# Mutating a minibinder against a bacterial LytTR-type domain

The target was a bacterial HTH LytTR-type domain-containing protein, possibly just one domain of it, and the binder was a 68-residue miniprotein.

Target sequence: MKVECKISADYKEPYAVLYINRMTPAVTEIISMLEKEDTVSLTLIATKERKTYFIKPEDISLVRTEGREIVCYDKLKNRYLVDKPLYELENILDTHFVRISKSTIVNINQICHVEASFNGTMELVMKNGVTDYISRSFRKGFKERLGLK

Starting binder: SNNRVDVYISDKGEVEVIMEIKENMSKKELAFPIKVLMALFKVTPDNPKAQKELIDLIEKIQKILRKQ

Folding the sequences together gives this model.
């Protein structure tokens, strides 16, 4: 026999009903996570040391190809593996991210500054200390997104 | 209803989730099931099969959400 509890079905806000036998640490953790007012729906799924992490877009510094891997660096310079190609990540990481090369997408809000190098290349320095280069073909799009001339 | 997620948790830690996902749901209505699934993922660290199923569901809902 299955018991259904229907509580005020005219709520406009989403809600969860937990059917439990007793309060456990696992149940307490679920309740705690659900009561937070945050936007976790667009988090990046990544792995580090065989554990899965959900990374909020605002905590991402950049994602890029490193050898045969796609990696994500967060604002604390933690390194995660991402099991998605960069073109798919461009669709996931929308308004605050810009592609700077075939290999790299950066979070505009995590940029520290841009430097000209001796050979005329354009180097991007992130707030977490990670660096990369803006390739020639991506410079126009990069400058437009940042409002630079 | 579009706004409700039911979660059943047994004494043995077995979990069942009942939800309805439609392509015409709002961003808020789609975001909440993802949040529930992520919470369940965190409390099932020793069950790789369940974790894979949870991740697959999260990604499917995120795909619908991105089309909004």
């Amino acid at each position: 026999m299955k018991v259904e509890c229907k509580i005020s079905a005219d709520y406009k806000e989403p809600y969860a009903v937990l059917y439990i036998n007793r309060m456990t640490p696992a149940v307490t953790e679920i309740i705690s996570m659900l009561e937070k007012e945050d936007t976790v729906s667009l988090t990046l799924i990544a792995t580090k040391e065989r554990k899965t992490y959900f990374i909020k877009p605002e905590d991402i510094s950049l994602v890029r190809t490193e050898g045969r891997e796609i990696v994500c660096y967060d604002k604390l310079k933690n390194r995660y593996l991402v099991d998605k190609p960069l073109y798919e990540l461009e669709n996931i990481l929308d308004t605050h991210f810009v592609r700077i090369s075939k290999s790299t997408i950066v979070n505009i809000n995590q940029i520290c500054h841009v430097e000209a190098s001796f050979n005329g290349t354009m180097e991007l320095v992130m707030k977490n200390g990670v660096t990369d280069y803006i390739s020639r073909s991506f410079r126009k799009g990069f400058k437009e997104r940042l409002g630079l001339k | 209803s579009n706004n409700r997620v039911d979660v059943y948790i047994s004494d043995k830690g077995e979990v069942e989730v009942i939800m309805e996902i439609k392509e015409n749901m709002s961003k808020k209505e789609l975001a909440f099931p993802i949040k529930v699934l992520m919470a369940l993922f965190k409390v099932t660290p020793d069950n790789p099969k369940a974790q894979k199923e949870l991740i697959d569901l999260i990604e499917k809902i995120q795909k619908i959400l991105r089309k909004q």

All structures were computer models, and their effects on binding were predicted rather than measured.

In the starting design, the binder's first strand paired with the target strand carrying Y15, V17 and Y19. Its first helix lay across target I30, M33 and L34 and reached F54, with binder K35 and K42 forming salt bridges to target D38 and E29. Its second helix rested on target I45 and F54. Each mutant was built on the incumbent, the best design up to that point, and compared with it.

## 1. I9T+I34L

Honestly, the I9T+I34L mutant looked like a wash for predicted binding. On the binder's strand, I9 had packed against target I20 and hydrogen-bonded to the backbone of Y19; the smaller, polar threonine lost that bond and only grazed I20. In the first helix, position 34 traded target S41 for V40. The pose shifted, and a new backbone bond from binder R4 to target A16 may have offset the losses. The incumbent stayed.

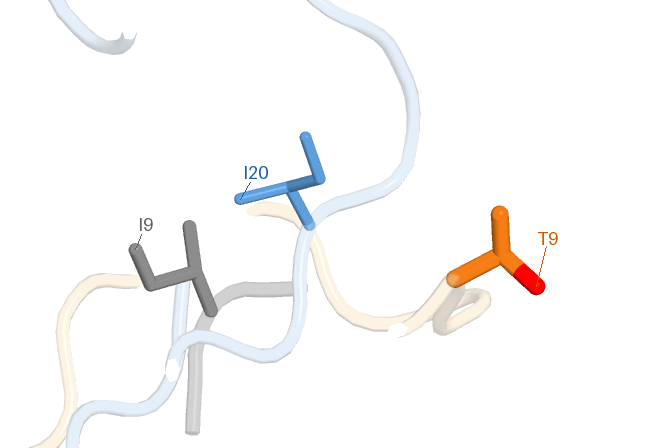
I9T near target I20, with the old binder laid onto the new pose; in the close-ups, old side chains are gray, new ones orange and target residues blue. Dashes in these pictures mark polar contacts in a single prediction; a bond that most other predictions lack is treated as absent in the text.

## 2. R4I+D6E

The takeaway for R4I+D6E was that predicted binding deteriorated. Binder R4 had lain across target Y15 and V17 and hydrogen-bonded to Y19. Isoleucine, shorter and without a polar tip, kept only Y15. Position 6, on the same strand, still leaned on Y19 as glutamate. Losing the arginine was the likelier cause, though the pair could not be separated. Neither was kept.

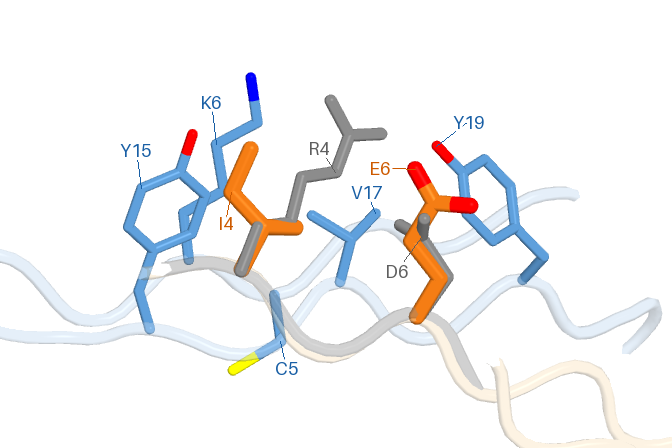
R4I and D6E with target C5, K6, Y15, V17 and Y19.

## 3. A39G+Q62L

What A39G+Q62L did, basically, was sharply reduce predicted binding. The methyl group of binder A39 had nestled against target I30 and M33; glycine hardly reached them and also tends to loosen a helix. In the second helix, Q62 had hydrogen-bonded to the backbone of target S41 and T43, which a leucine side chain cannot do. Either loss could have mattered, and both mutations were dropped.

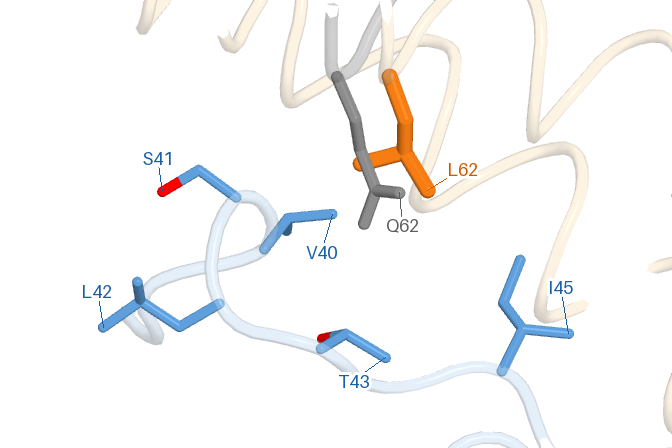
Q62L with target V40, S41, L42, T43 and I45.

## 4. V7W+F41Y

My guess from the models was that V7W+F41Y greatly weakened binding. Tryptophan kept the valine's contact with target L18 and reached M23 and I31, but its backbone no longer bonded to V17 and Y19, and the pose shifted. In the first helix, tyrosine retained target T52 and F54 and added a hydrogen bond to T52. The bulky indole may have pried the paired strands apart. The incumbent stood.

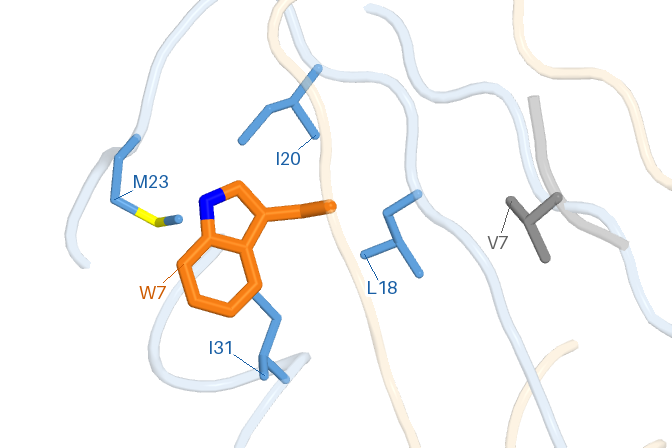
V7W with target L18, I20, M23 and I31, the old binder laid onto the new pose.

## 5. I9W+L40F

The binder carrying I9W+L40F was predicted to underperform the incumbent. Tryptophan preserved the strand's contacts with target Y19 and I20 and extended to A26, V27 and I30. In the first helix, phenylalanine pressed on target I30, which leucine had only skimmed. The added contacts did not explain the decline, although two large rings converging on I30 may have been crowded. Both were discarded.

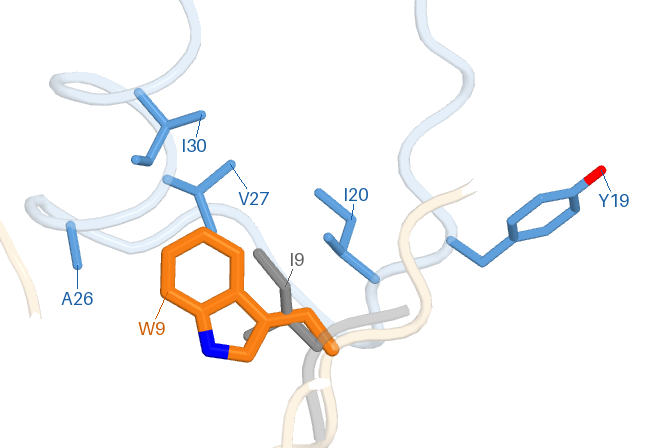
I9W with target Y19, I20, A26, V27 and I30.

## 6. A50L+I55V

Honestly, the A50L+I55V mutant looked like an improvement in predicted binding. Both positions lay in the binder's second helix. Position 50 had no lasting target contact as either residue, while trimming isoleucine 55 to valine kept target I45 and gave up F54. Nothing in those contacts accounted for the gain, and neither mutation could be credited alone. This mutant became the incumbent.

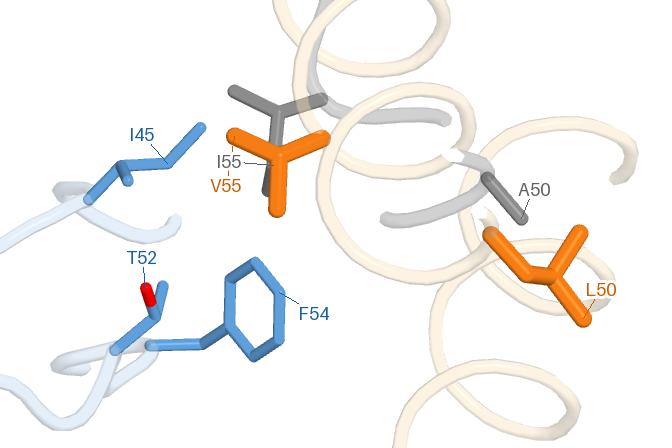
I55V and A50L with target I45, T52 and F54.

## 7. R4N+F41M

For R4N+F41M, the takeaway was a steep deterioration in predicted binding. Asparagine at binder position 4 packed and hydrogen-bonded with target Y15 but no longer reached V17 or Y19, the same partners isoleucine had lost. Methionine at 41 still met target T52 and F54, though a flexible chain may have fitted them less well than a flat ring. Neither was retained.

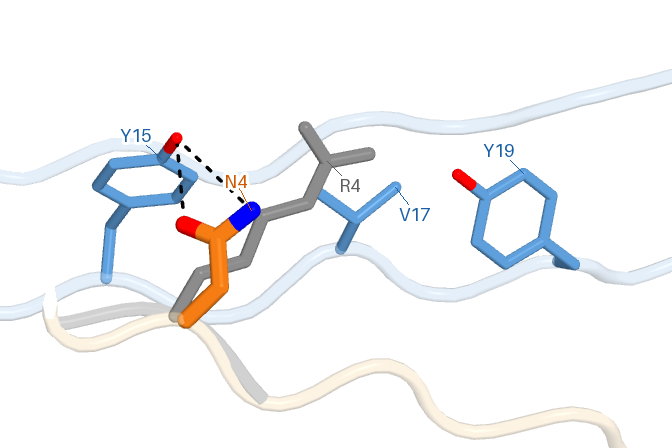
R4N with target Y15, V17 and Y19.

## 8. A39L

Basically, A39L cut predicted binding drastically. No reliable pose emerged, so there were no new contacts to read. Alanine had held the binder's first helix against target I30 and M33, and leucine probably did not fit there. Alongside the earlier glycine mutant, this suggested a space about the size of a methyl group. Alanine stayed.

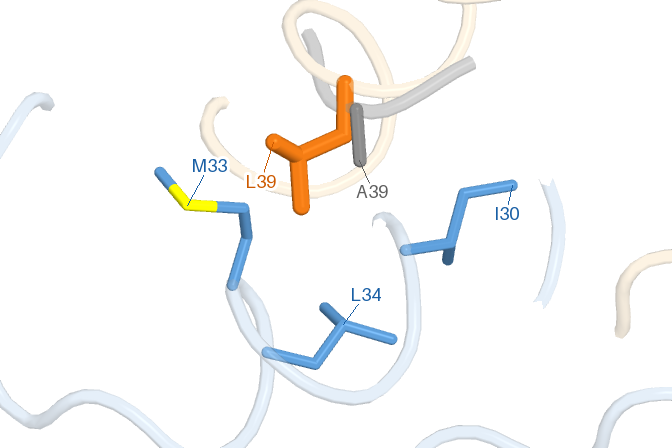
A39L with target I30, M33 and L34.

## 9. A31K

My reading of the prediction was that A31K left binding about unchanged. Alanine, in the binder's first helix, had only brushed target S41, whereas the longer lysine rested against it. It formed no salt bridge, and light contact with a small polar residue apparently counted for little. The mutation was not carried forward.

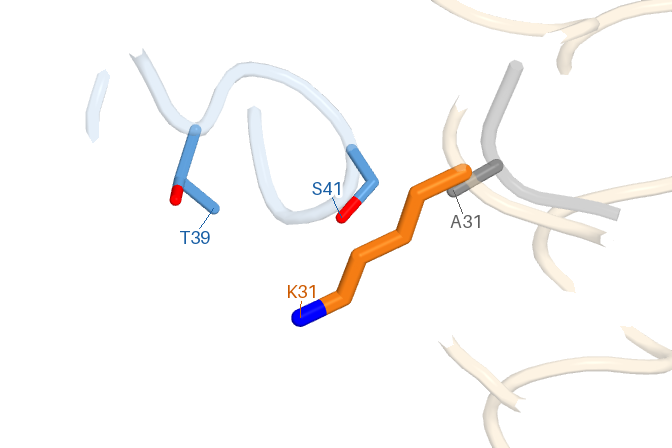
A31K with target T39 and S41.

## 10. Y8F

With Y8F, the binder was predicted to roughly match the incumbent. This strand position packed against target Y19 with either aromatic side chain. The ring evidently supplied the contact, and the hydroxyl seemed dispensable. Tyrosine remained.

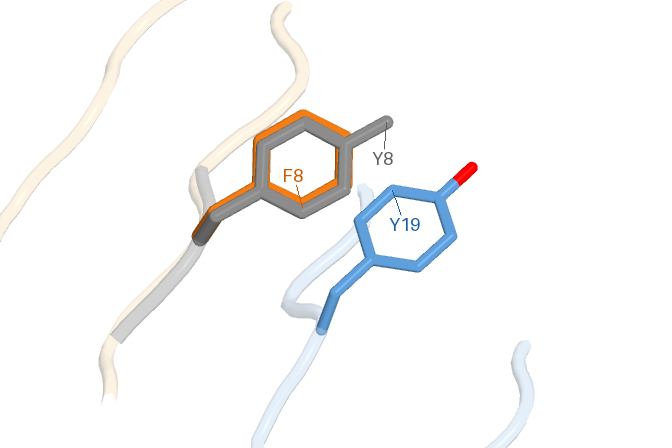
Y8F beside target Y19.

## 11. V55N

Honestly, the V55N mutant looked like a big step backward in predicted binding. Valine in the binder's second helix had sat on target I45, and with asparagine the model found no trustworthy pose. Both isoleucine and valine had been accommodated here, so the likely trouble was a polar amide facing a hydrophobic patch without hydrogen-bond partners. Valine was kept.

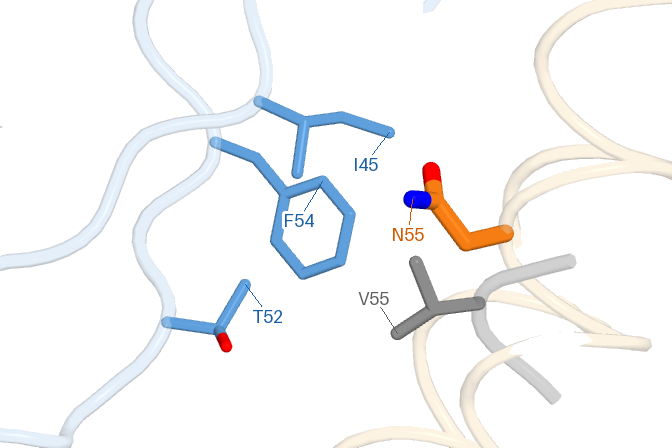
V55N with target I45, T52 and F54.

## 12. F32L+Q62E

The takeaway for F32L+Q62E was weaker predicted binding. Leucine in the first helix touched the same target residues as F32 had, P14, Y15 and A16, though with a smaller surface. Glutamate at 62 hydrogen-bonded to target T43 and lay against L42 but lost the bond to the S41 backbone. Unlike glutamine, it could not donate a hydrogen bond, a limitation shared with the earlier leucine. Blame could not be apportioned, and both were dropped.

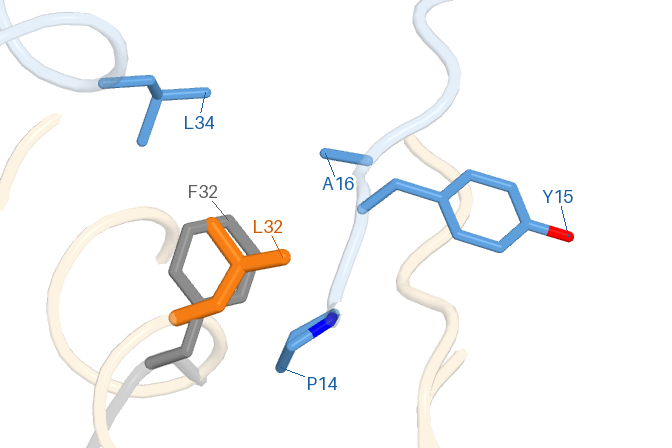
F32L with target P14, Y15, A16 and L34.

## 13. K35Y

What K35Y did, in the models, was reduce binding. This first-helix lysine had hydrogen-bonded to the backbone of target L34 and K36, packed against L34 and V40, and formed a salt bridge with D38. Tyrosine kept only the L34 packing. The site appeared to suit a positive charge on a flexible stalk, able to serve backbone carbonyls and an acid together. Lysine stayed.

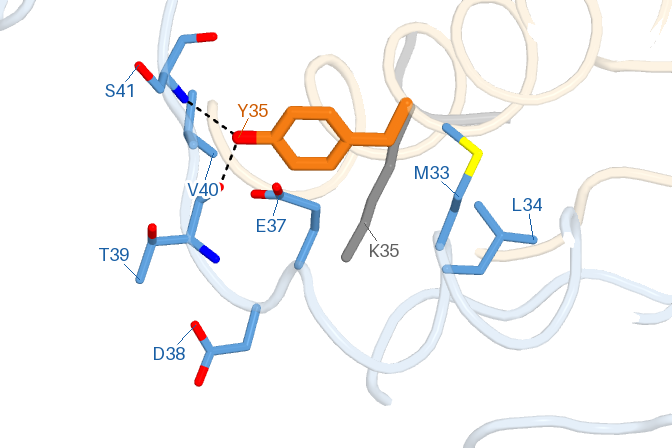
K35Y with target M33, L34 and the stretch from E37 to S41.

## 14. R4G

My guess, going by the prediction, was that R4G weakened binding. Glycine lost target V17 and Y19 and scarcely met Y15, and neighboring binder N3 lost its backbone bond to Y15. This time position 4 changed alone. The result supported the inference from isoleucine and asparagine that arginine's reach along the target strand mattered. Arginine was retained.

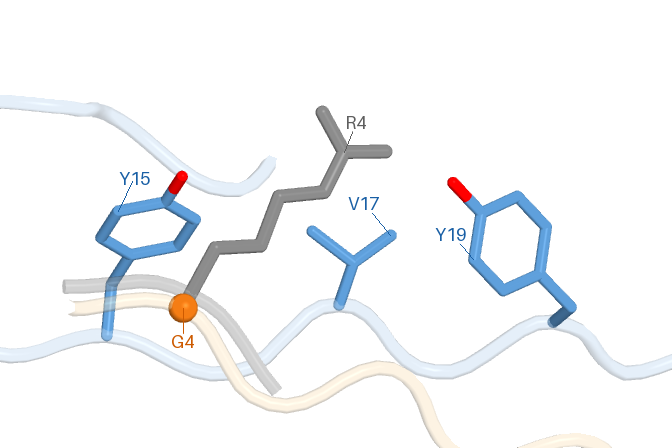
R4G with target Y15, V17 and Y19.

## 15. K63R+L65N

Carrying K63R+L65N, the binder was expected to bind less well than the incumbent. In the second helix, arginine gained a salt bridge to target E88 where lysine had had no regular partner. Asparagine gave up the leucine's light contact with target S41 and L42. An exposed salt bridge may have been worth little, and asparagine is a poor helix former, but the contacts left the cause uncertain. Neither was adopted.

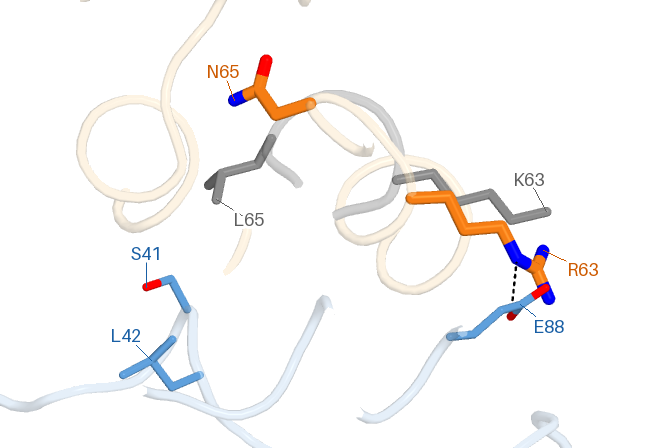
K63R and L65N with target S41, L42 and E88.

## 16. P33K

Honestly, the P33K mutant looked like a step forward for predicted binding. Neither residue made sustained contact with the target, so the effect was presumably indirect. Proline lacks the backbone NH that a helix uses for hydrogen bonding, and replacing it may have steadied the binder's first helix. Elsewhere, binder V5 gained contact with target A16, and binder K42 with target E29. This mutant became the incumbent.

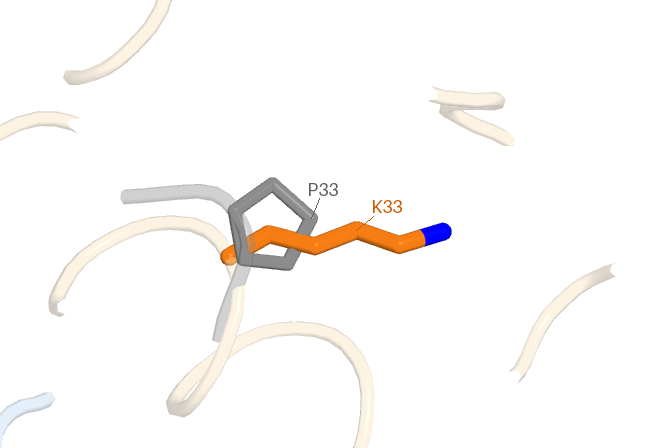
P33K, with no target residue close enough to draw.

## 17. N3A

The takeaway for N3A was that predicted binding held about steady. In the loop leading into the binder's strand, alanine lost side-chain packing with target P14 and Y15 but kept E13 and the backbone bond to Y15. The backbone seemed to matter more than the side chain here. The incumbent kept its asparagine.

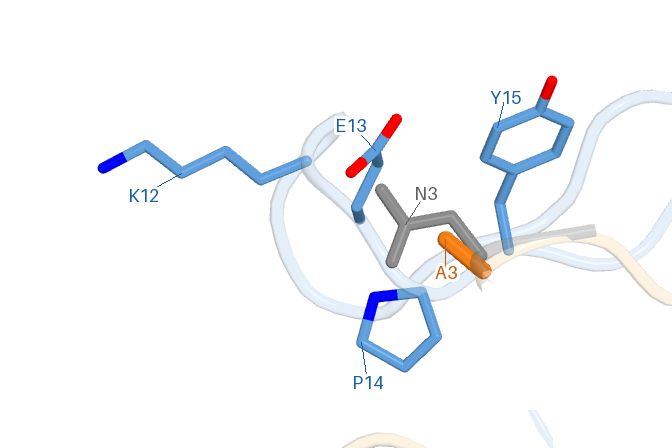
N3A with target K12, E13, P14 and Y15.

## 18. I18P+K22E

Basically, I18P+K22E boosted predicted binding. Both positions were in binder loop regions, without persistent target contact before or after. Binder N3 gained a hydrogen bond to target E13, while binder V5, M38 and A39 lost target A16, V40 and I30, respectively. These changes did not explain the gain; a stiffer loop or altered charge was only a possibility. The pair went forward together as the new incumbent.

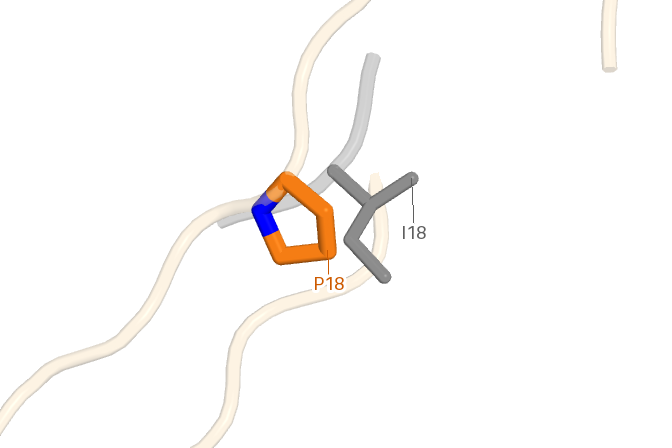
I18P, with no target residue near enough to draw.

## 19. E29V

My guess from the modelling was that E29V weakened binding. This position in the binder's first helix only grazed target P14 as either residue, and binder A39 even regained target I30. The contacts offered no explanation, though β-branched valine generally suits a helix less well than glutamate. The mutation was not kept.

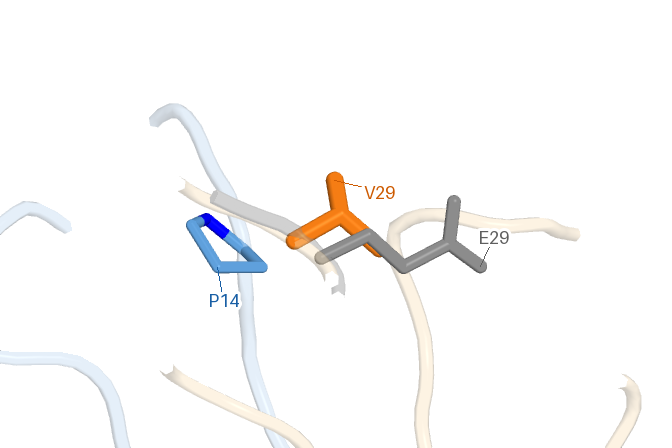
E29V near target P14.

## The best design

The best design came from mutant 18 and carried I18P+K22E+P33K+A50L+I55V. It was predicted to bind far better than the start, with a confidently modelled interface. Of its five mutated positions, only 55 touched the target consistently, packing against I45 and, in this model, F54 again.

Final binder: SNNRVDVYISDKGEVEVPMEIEENMSKKELAFKIKVLMALFKVTPDNPKLQKELVDLIEKIQKILRKQ

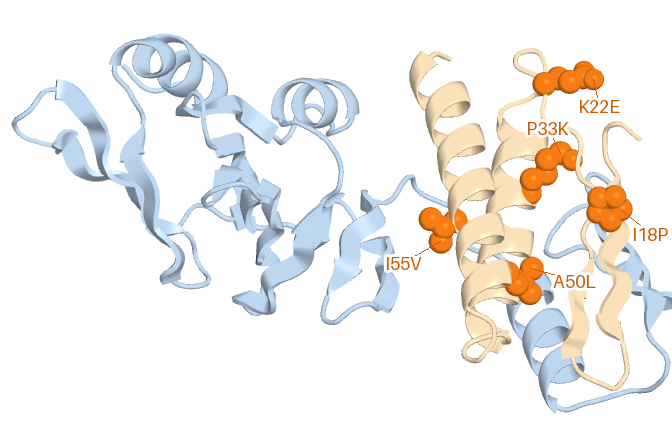
The whole final complex, with the target pale blue, the binder pale orange and side chains that differ from the start as orange spheres.

## What this target wanted

The predictions favored a binder strand paired through its backbone with target Y15, V17 and Y19, using binder positions 3, 5, 7 and 9. Arginine suited position 4, where its length and polar tip spanned all three target residues, and either aromatic tested served at 8. Mutants with tryptophan at 7 or 9 fared worse despite reaching more target residues.

In the first helix, the predictions favored lysine at 35 for target D38 and the nearby backbone, and a small alanine at 39 against target M33. Phenylalanines at 32 and 41 covered target P14 to A16 and T52 with F54, although their replacements were only tested in pairs. The second helix called for a branched hydrophobic residue at 55 against target I45, and probably glutamine at 62 for the backbone around T43.

The clearest predicted liabilities were bulk at 39, polarity at 55, and loss of the long basic side chains at 4 and 35. Extra contacts alone were a poor guide. Every predicted gain included a mutation away from the interface, most clearly the removal of proline 33, which suggested that the binder's own fold deserved as much attention as its contact surface.